# Fitting a minibinder to a bacterial thioesterase family protein

A site that combines a β-strand, hydrophobic side chains and scattered charges asks a binder to satisfy backbone hydrogen bonding, nonpolar packing and electrostatics in a single pose. The target here, a bacterial thioesterase family protein, presents such a site to an 88-residue minibinder. All structures and binding effects described below are computed, not measured.

Target sequence: MKPPAVPLEAIRALPAIFRQTIPETYQDENGHMNMRWYLALFDDAGYPLSASFGLTGEFHTQHDSGGYDLEHHLHYLREVMVGDDVTIYARLLGRSAKRIHYMMFMVNEMRGALAATFECVNSFADMRTRRTAPYPSEIAARIDALLAVHQVLDWTAPVSGIMSA

Starting binder: MERLEFEVNGRRVIVLFSLAAEDDEDDPSGESAPPPPLQYEDDDDPDVAVLDAADVKAILDEVFDRVEEIARERGLRIASSSMRIIVE

Initially, the binder's third strand pairs with target residues His72 to Tyr76, its helix lies against target Met35, Arg36 and Leu39, and a long loop reaches target Tyr68 and Arg130. Each design makes two substitutions in the template, the best binder so far, so their individual effects can only be inferred.

## Design 1: Tyr40Asn and Met83Val

Binder loop residue Tyr40 grazes target Leu70, while Met83, in the third strand, pairs with the backbone of target Leu74. With both replaced, the modelled interaction gets stronger, and this design becomes the template.

Asn40 makes no lasting contact. Val83 keeps the pairing and adds packing against target Tyr76, while binder Asp45 and Asp47 engage target Lys98. The preference of β-branched valine for strands may contribute.

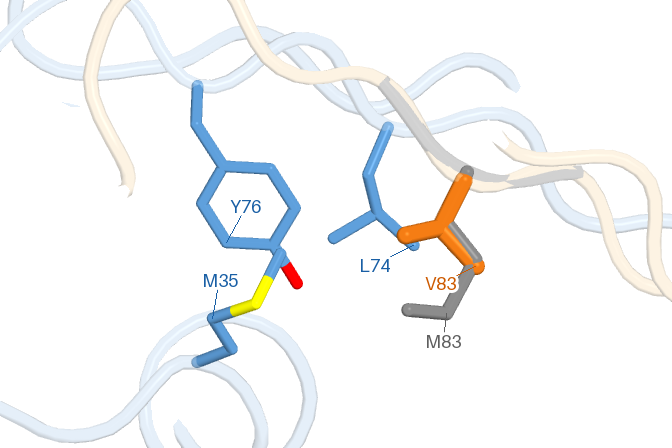
Met83Val beside target Met35, Leu74 and Tyr76, with the old side chain gray, the new one orange and target residues blue. The close-ups each come from a single predicted structure, whose polar contacts are dashed; the text follows the consensus of the predictions, so the two can differ.

## Design 2: Val48Glu and Glu68Gln

In the binder's loop, Val48 rests against target Thr132 and hydrogen-bonds to it through the backbone. In its helix, Glu68 bonds to target Asn34 and forms a salt bridge with target Arg36. The substitutions are predicted to be harmful and are dropped.

Glu48 gains a salt bridge to target Arg99 but releases Thr132. Neutral Gln68 keeps only the Asn34 hydrogen bond. The new charge pair apparently cannot repay these losses.

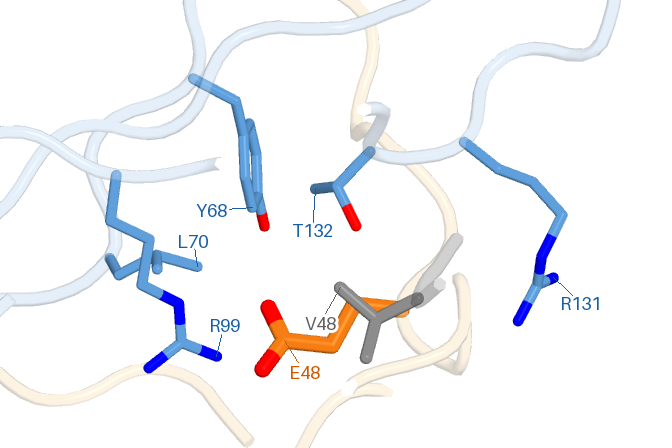
Val48Glu with target Tyr68, Leu70, Arg99, Arg131 and Thr132.

## Design 3: Val48Gly and Ile78Glu

Binder Val48 holds target Thr132, and Ile78, just before the third strand, nestles among target Met35, Tyr38 and Tyr76. This pair is computed to be highly unfavorable, so the template stands.

Gly48 loses the hold on Thr132, and Glu78 trades hydrophobic packing for a position near target Glu79. A looser loop and like-charge repulsion are both plausible causes.

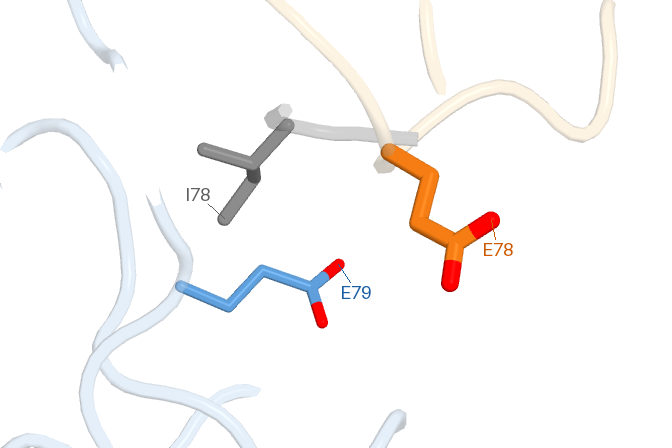
Ile78Glu near target Glu79, with the old binder overlaid on the new pose.

## Design 4: Ala79Arg and Arg84Glu

On the binder's third strand, Ala79 lightly touches target residues 76 to 79. Arg84 forms a salt bridge with target Glu71 and lies against target His73 and Ile162. The changes are predicted to destabilize the complex severely and are discarded.

No reliable pose emerges, so new contacts cannot be assigned. Glu84 might repel target Glu71, and the bulky Arg79 might crowd the strand.

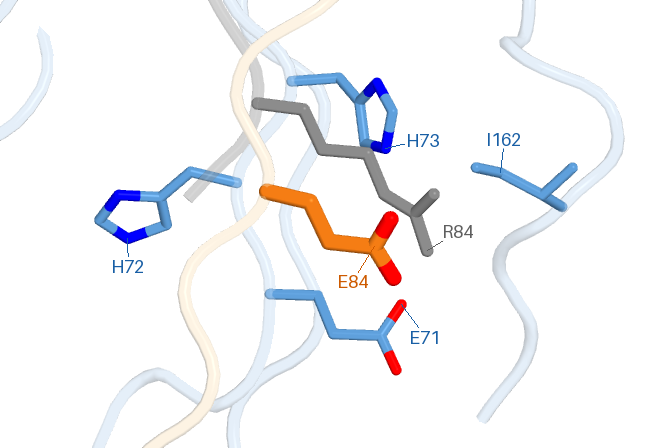
Arg84Glu with target Glu71, His72, His73 and Ile162.

## Design 5: Lys57Arg and Ser81Val

Binder helix residue Lys57 has no regular partner, whereas strand residue Ser81 pairs with target Tyr76. Replacing them is predicted to stabilize the complex, and both substitutions enter the template.

Arg57 forms a salt bridge with target Asp43. The pose also shifts, sliding the strand register by two residues: binder Val81, Val83 and Ile85 now pair with target Leu74, His72 and Leu70, respectively. Binder Glu25 meets target His75 as well. Arginine's reach and valine's strand preference could each help.

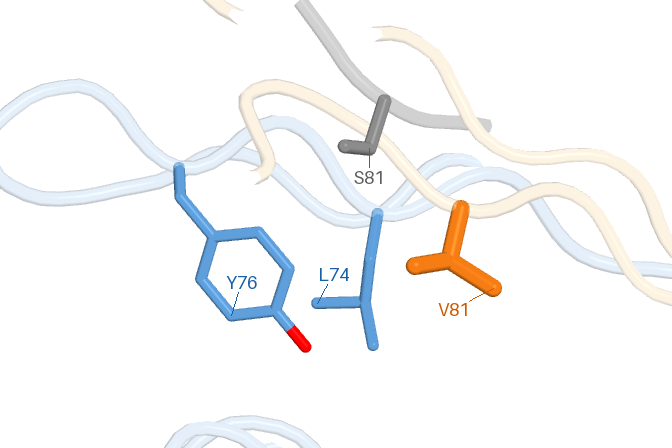
Ser81Val with target Leu74 and Tyr76, with the old binder overlaid on the new pose.

## Design 6: Glu25Asp and Ala49Val

Among the binder's loop residues, Glu25 hydrogen-bonds to target His75, and Ala49 skims target Tyr68, Arg130 and Arg131. The pair is predicted to be harmless but offers no gain, and the template stays.

The shorter Asp25 loses His75, and binder Arg57 loses its salt bridge, while Val49 settles against target Arg131. These effects may cancel.

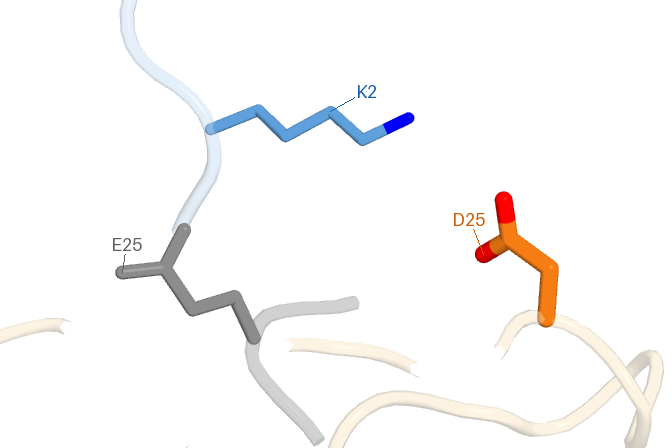
Glu25Asp near target Lys2, with the old binder overlaid on the new pose.

## Design 7: Ala49Gly and Val83Ala

Binder Ala49 makes only glancing contacts, while Val83 meets target His72 through both backbone bonding and packing. When both are shortened, the modelled interaction gets weaker, and neither change is kept.

Ala83 retains the pairing without the packing. Gly49 remains peripheral, and nearby Asp47 loses its salt bridge to target Lys98. Less buried surface and a more flexible loop probably explain the decline.

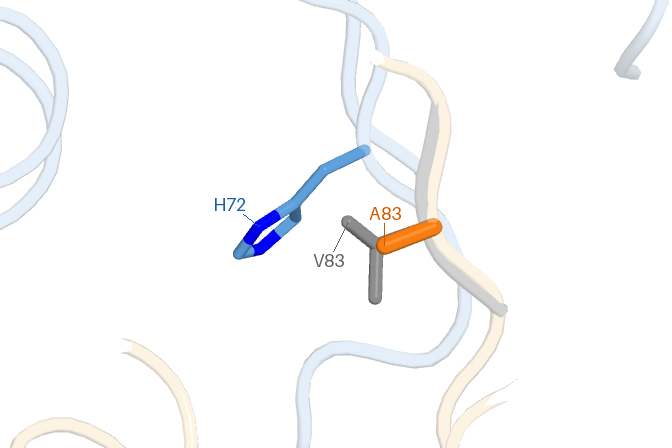
Val83Ala beside target His72.

## Design 8: Asp47Glu and Arg84Val

Binder Asp47 forms a salt bridge with target Lys98 and contacts target Arg131 and Thr132. Arg84 now leans on target Glu71. The combination is computed to be unfavorable and is set aside.

Glu47 switches its salt bridge to Arg131 and leaves Thr132, and binder Glu25 loses target His75. Val84 still touches Glu71 but offers no complementary charge. Either the longer acid or the missing positive charge could be responsible.

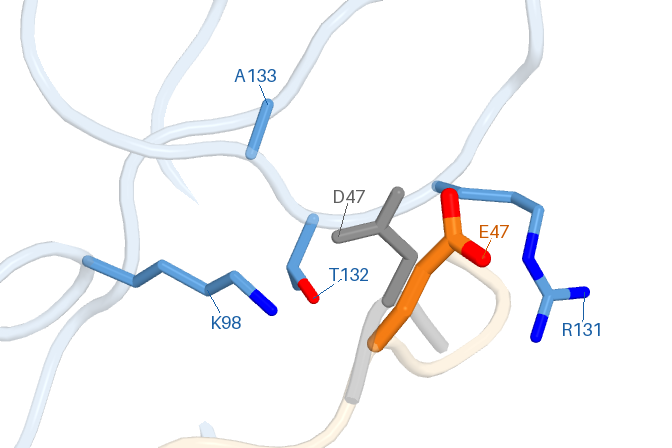
Asp47Glu with target Lys98, Arg131, Thr132 and Ala133.

## Design 9: Leu51Thr and Asp61Ala

Leu51 in the binder's loop lies against target Tyr68, and Asp61 in its helix just reaches target Arg36. These substitutions are predicted to destabilize the complex, leaving the template unchanged.

Thr51 keeps the packing and adds a hydrogen bond to Tyr68, while Ala61 remains marginal. These local contacts do not explain the result, although binder Glu25 again loses target His75.

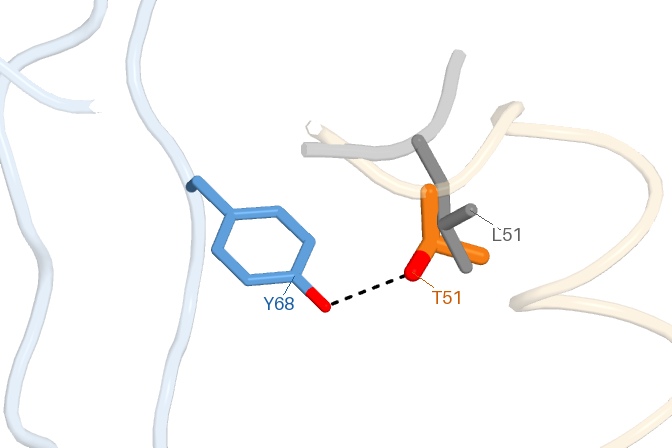
Leu51Thr beside target Tyr68.

## Design 10: Val67Pro and Arg77Ala

Binder helix residue Val67 brushes target Met35, and loop residue Arg77 forms a salt bridge with target Glu79. The modelled interaction gets much weaker with this pair, which is rejected.

Ala77 cannot keep the salt bridge. Pro67 still brushes Met35, but proline lacks the amide hydrogen needed for helical bonding and may distort the helix.

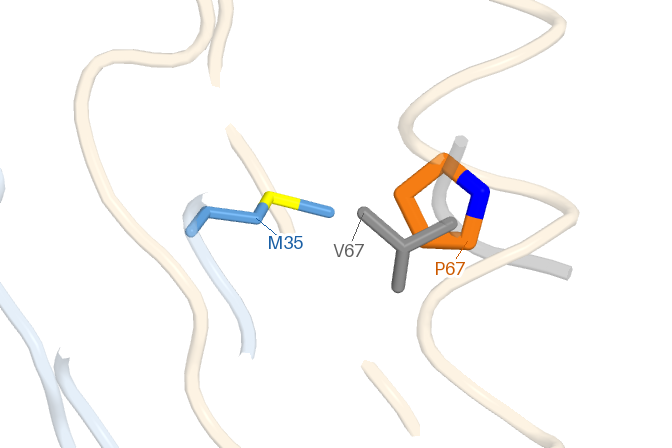
Val67Pro beside target Met35.

## Design 11: Ala49Pro and Phe64Met

Binder Ala49 sits loosely by target Arg131, while Phe64 projects from the helix onto target Met35, Arg36, Leu39 and Leu74. The substitutions are predicted to be helpful, giving a new template.

Pro49 presses against Arg131, and Met64 keeps the old partners except Leu74. Binder Pro46, Val50 and Val56 gain contacts with target Lys98, Thr132 and Tyr68, respectively. Proline may hold the loop in its bound shape, and flexible methionine may let the helix settle.

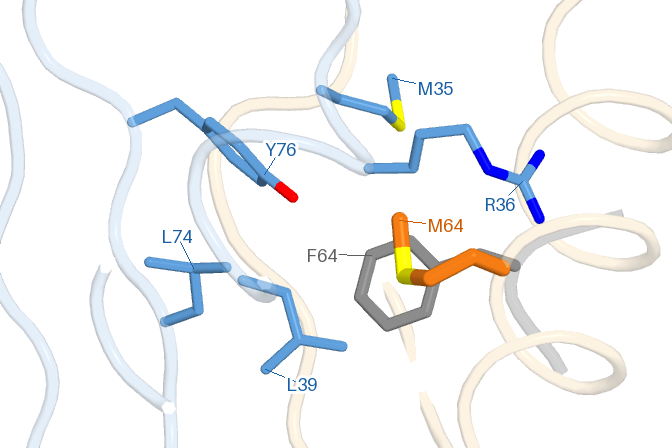
Phe64Met with target Met35, Arg36, Leu39, Leu74 and Tyr76.

## Design 12: Ser29Pro and Val48His

Binder loop residue Ser29 has no persistent target contact, while Val48 bonds to target Thr132. The result is computed to be neutral, and the template is retained.

Pro29 stays unengaged. His48 preserves the Thr132 bonds and also touches target Tyr68, although the loop loses contacts with target Lys98. Keeping Thr132 may be why histidine is tolerated, unlike the designs with glutamate or glycine here.

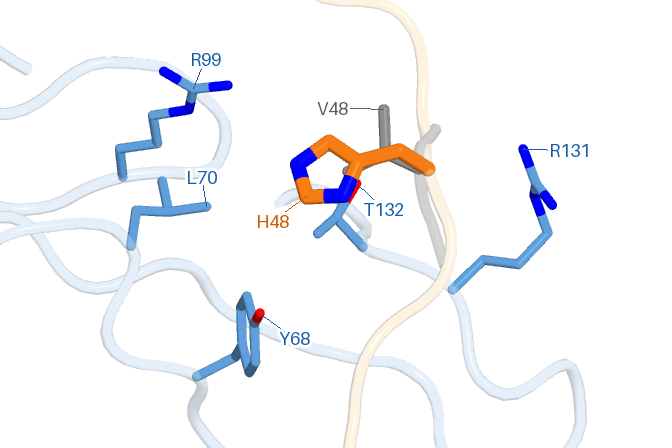
Val48His with target Tyr68, Leu70, Arg99, Arg131 and Thr132.

## Design 13: Ser29Pro and Ile85Pro

Binder Ser29 is free of lasting contacts, and Ile85 pairs with the backbone of target Leu70. Together, the prolines are predicted to be very harmful and are not adopted.

The pose shifts, Pro29 grazes the target's amino terminus, and Pro85 loses the pairing. Because Ser29Pro is tolerated in the preceding design, Pro85 is the likelier cause: its backbone nitrogen cannot donate a hydrogen bond.

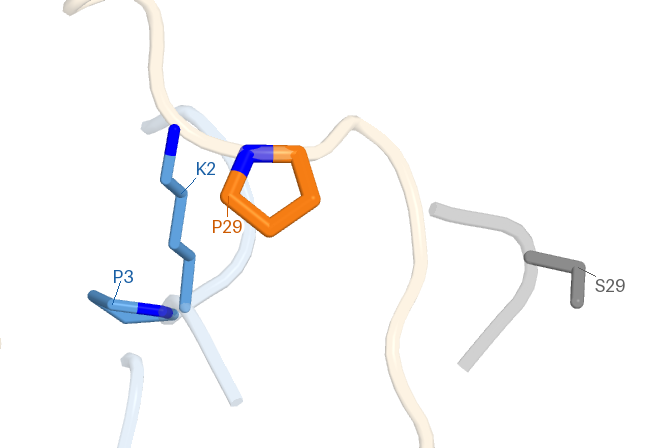
Ser29Pro near target Lys2 and Pro3, with the old binder overlaid on the new pose.

## Design 14: Gly30Ala and Asp42Phe

Neither Gly30 nor Asp42, both binder loop residues, consistently touches the target. After substitution the modelled interaction is about as strong as before, so the template remains.

Ala30 and Phe42 also find no partner, which probably explains the indifference. A new hydrogen bond from binder Arg57 to target Tyr47 brings no evident benefit.

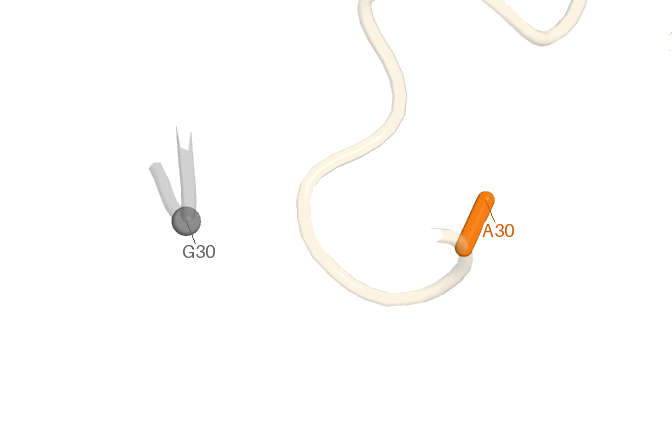
Gly30Ala, with the old binder overlaid on the new pose and no target residue near enough to draw.

## Design 15: Pro46Glu and Ile59Val

Binder loop residue Pro46 makes a backbone hydrogen bond with target Lys98, while helix residue Ile59 has no stable target partner. The changes are predicted to be harmless, without advantage, and are not carried forward.

Glu46 preserves the bond, which seemingly does not require proline, and Val59 stays uninvolved. Binder Asp45 loses its salt bridge to target Arg99 at little apparent cost.

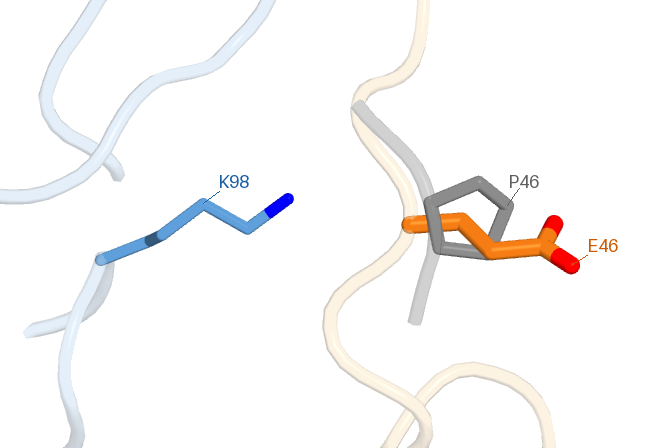
Pro46Glu beside target Lys98.

## The resulting binder

Design 11 is the best overall, carrying Tyr40Asn, Ala49Pro, Lys57Arg, Phe64Met, Ser81Val and Met83Val. Its modelled interaction is far stronger than that of the starting binder, and its interface is predicted with confidence.

Final binder: MERLEFEVNGRRVIVLFSLAAEDDEDDPSGESAPPPPLQNEDDDDPDVPVLDAADVRAILDEVMDRVEEIARERGLRIASVSVRIIVE

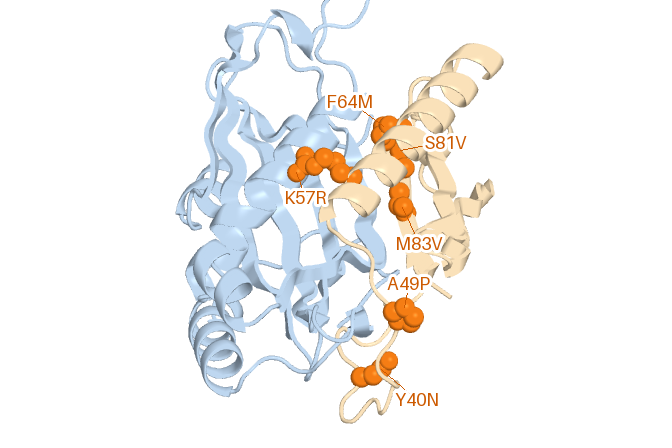
The whole final complex, with the target pale blue, the binder pale orange and side chains that differ from the start as orange spheres.

## What this target wants

The predictions favor a binder strand whose residues 79, 81, 83 and 85 pair with target Tyr76, Leu74, His72 and Leu70. Valine suits positions 81 and 83, and isoleucine suits 85. Arginines at 77 and 84 complement target Glu79 and Glu71.

Over target Met35 and Leu39, they favor nonpolar binder residues: Leu60, Met64, Val67 and Ile78. Around this patch, binder Arg57 meets target Asp43, and binder Asp65 and Glu68 meet target Arg36.

In the binder's loop, they favor Asp47 near target Lys98, valine or histidine at 48 to maintain bonding with target Thr132, and Pro49, Val50 and Leu51 against the surface around target Tyr68 and Arg131.

The disfavored designs put proline in the helix or paired strand, glycine in the contacting loop, or acids near target Glu71 and Glu79. Because substitutions come in pairs, these warnings remain inferences. An added salt bridge or hydrogen bond does not by itself ensure stronger predicted binding, especially when backbone pairing or packing is lost.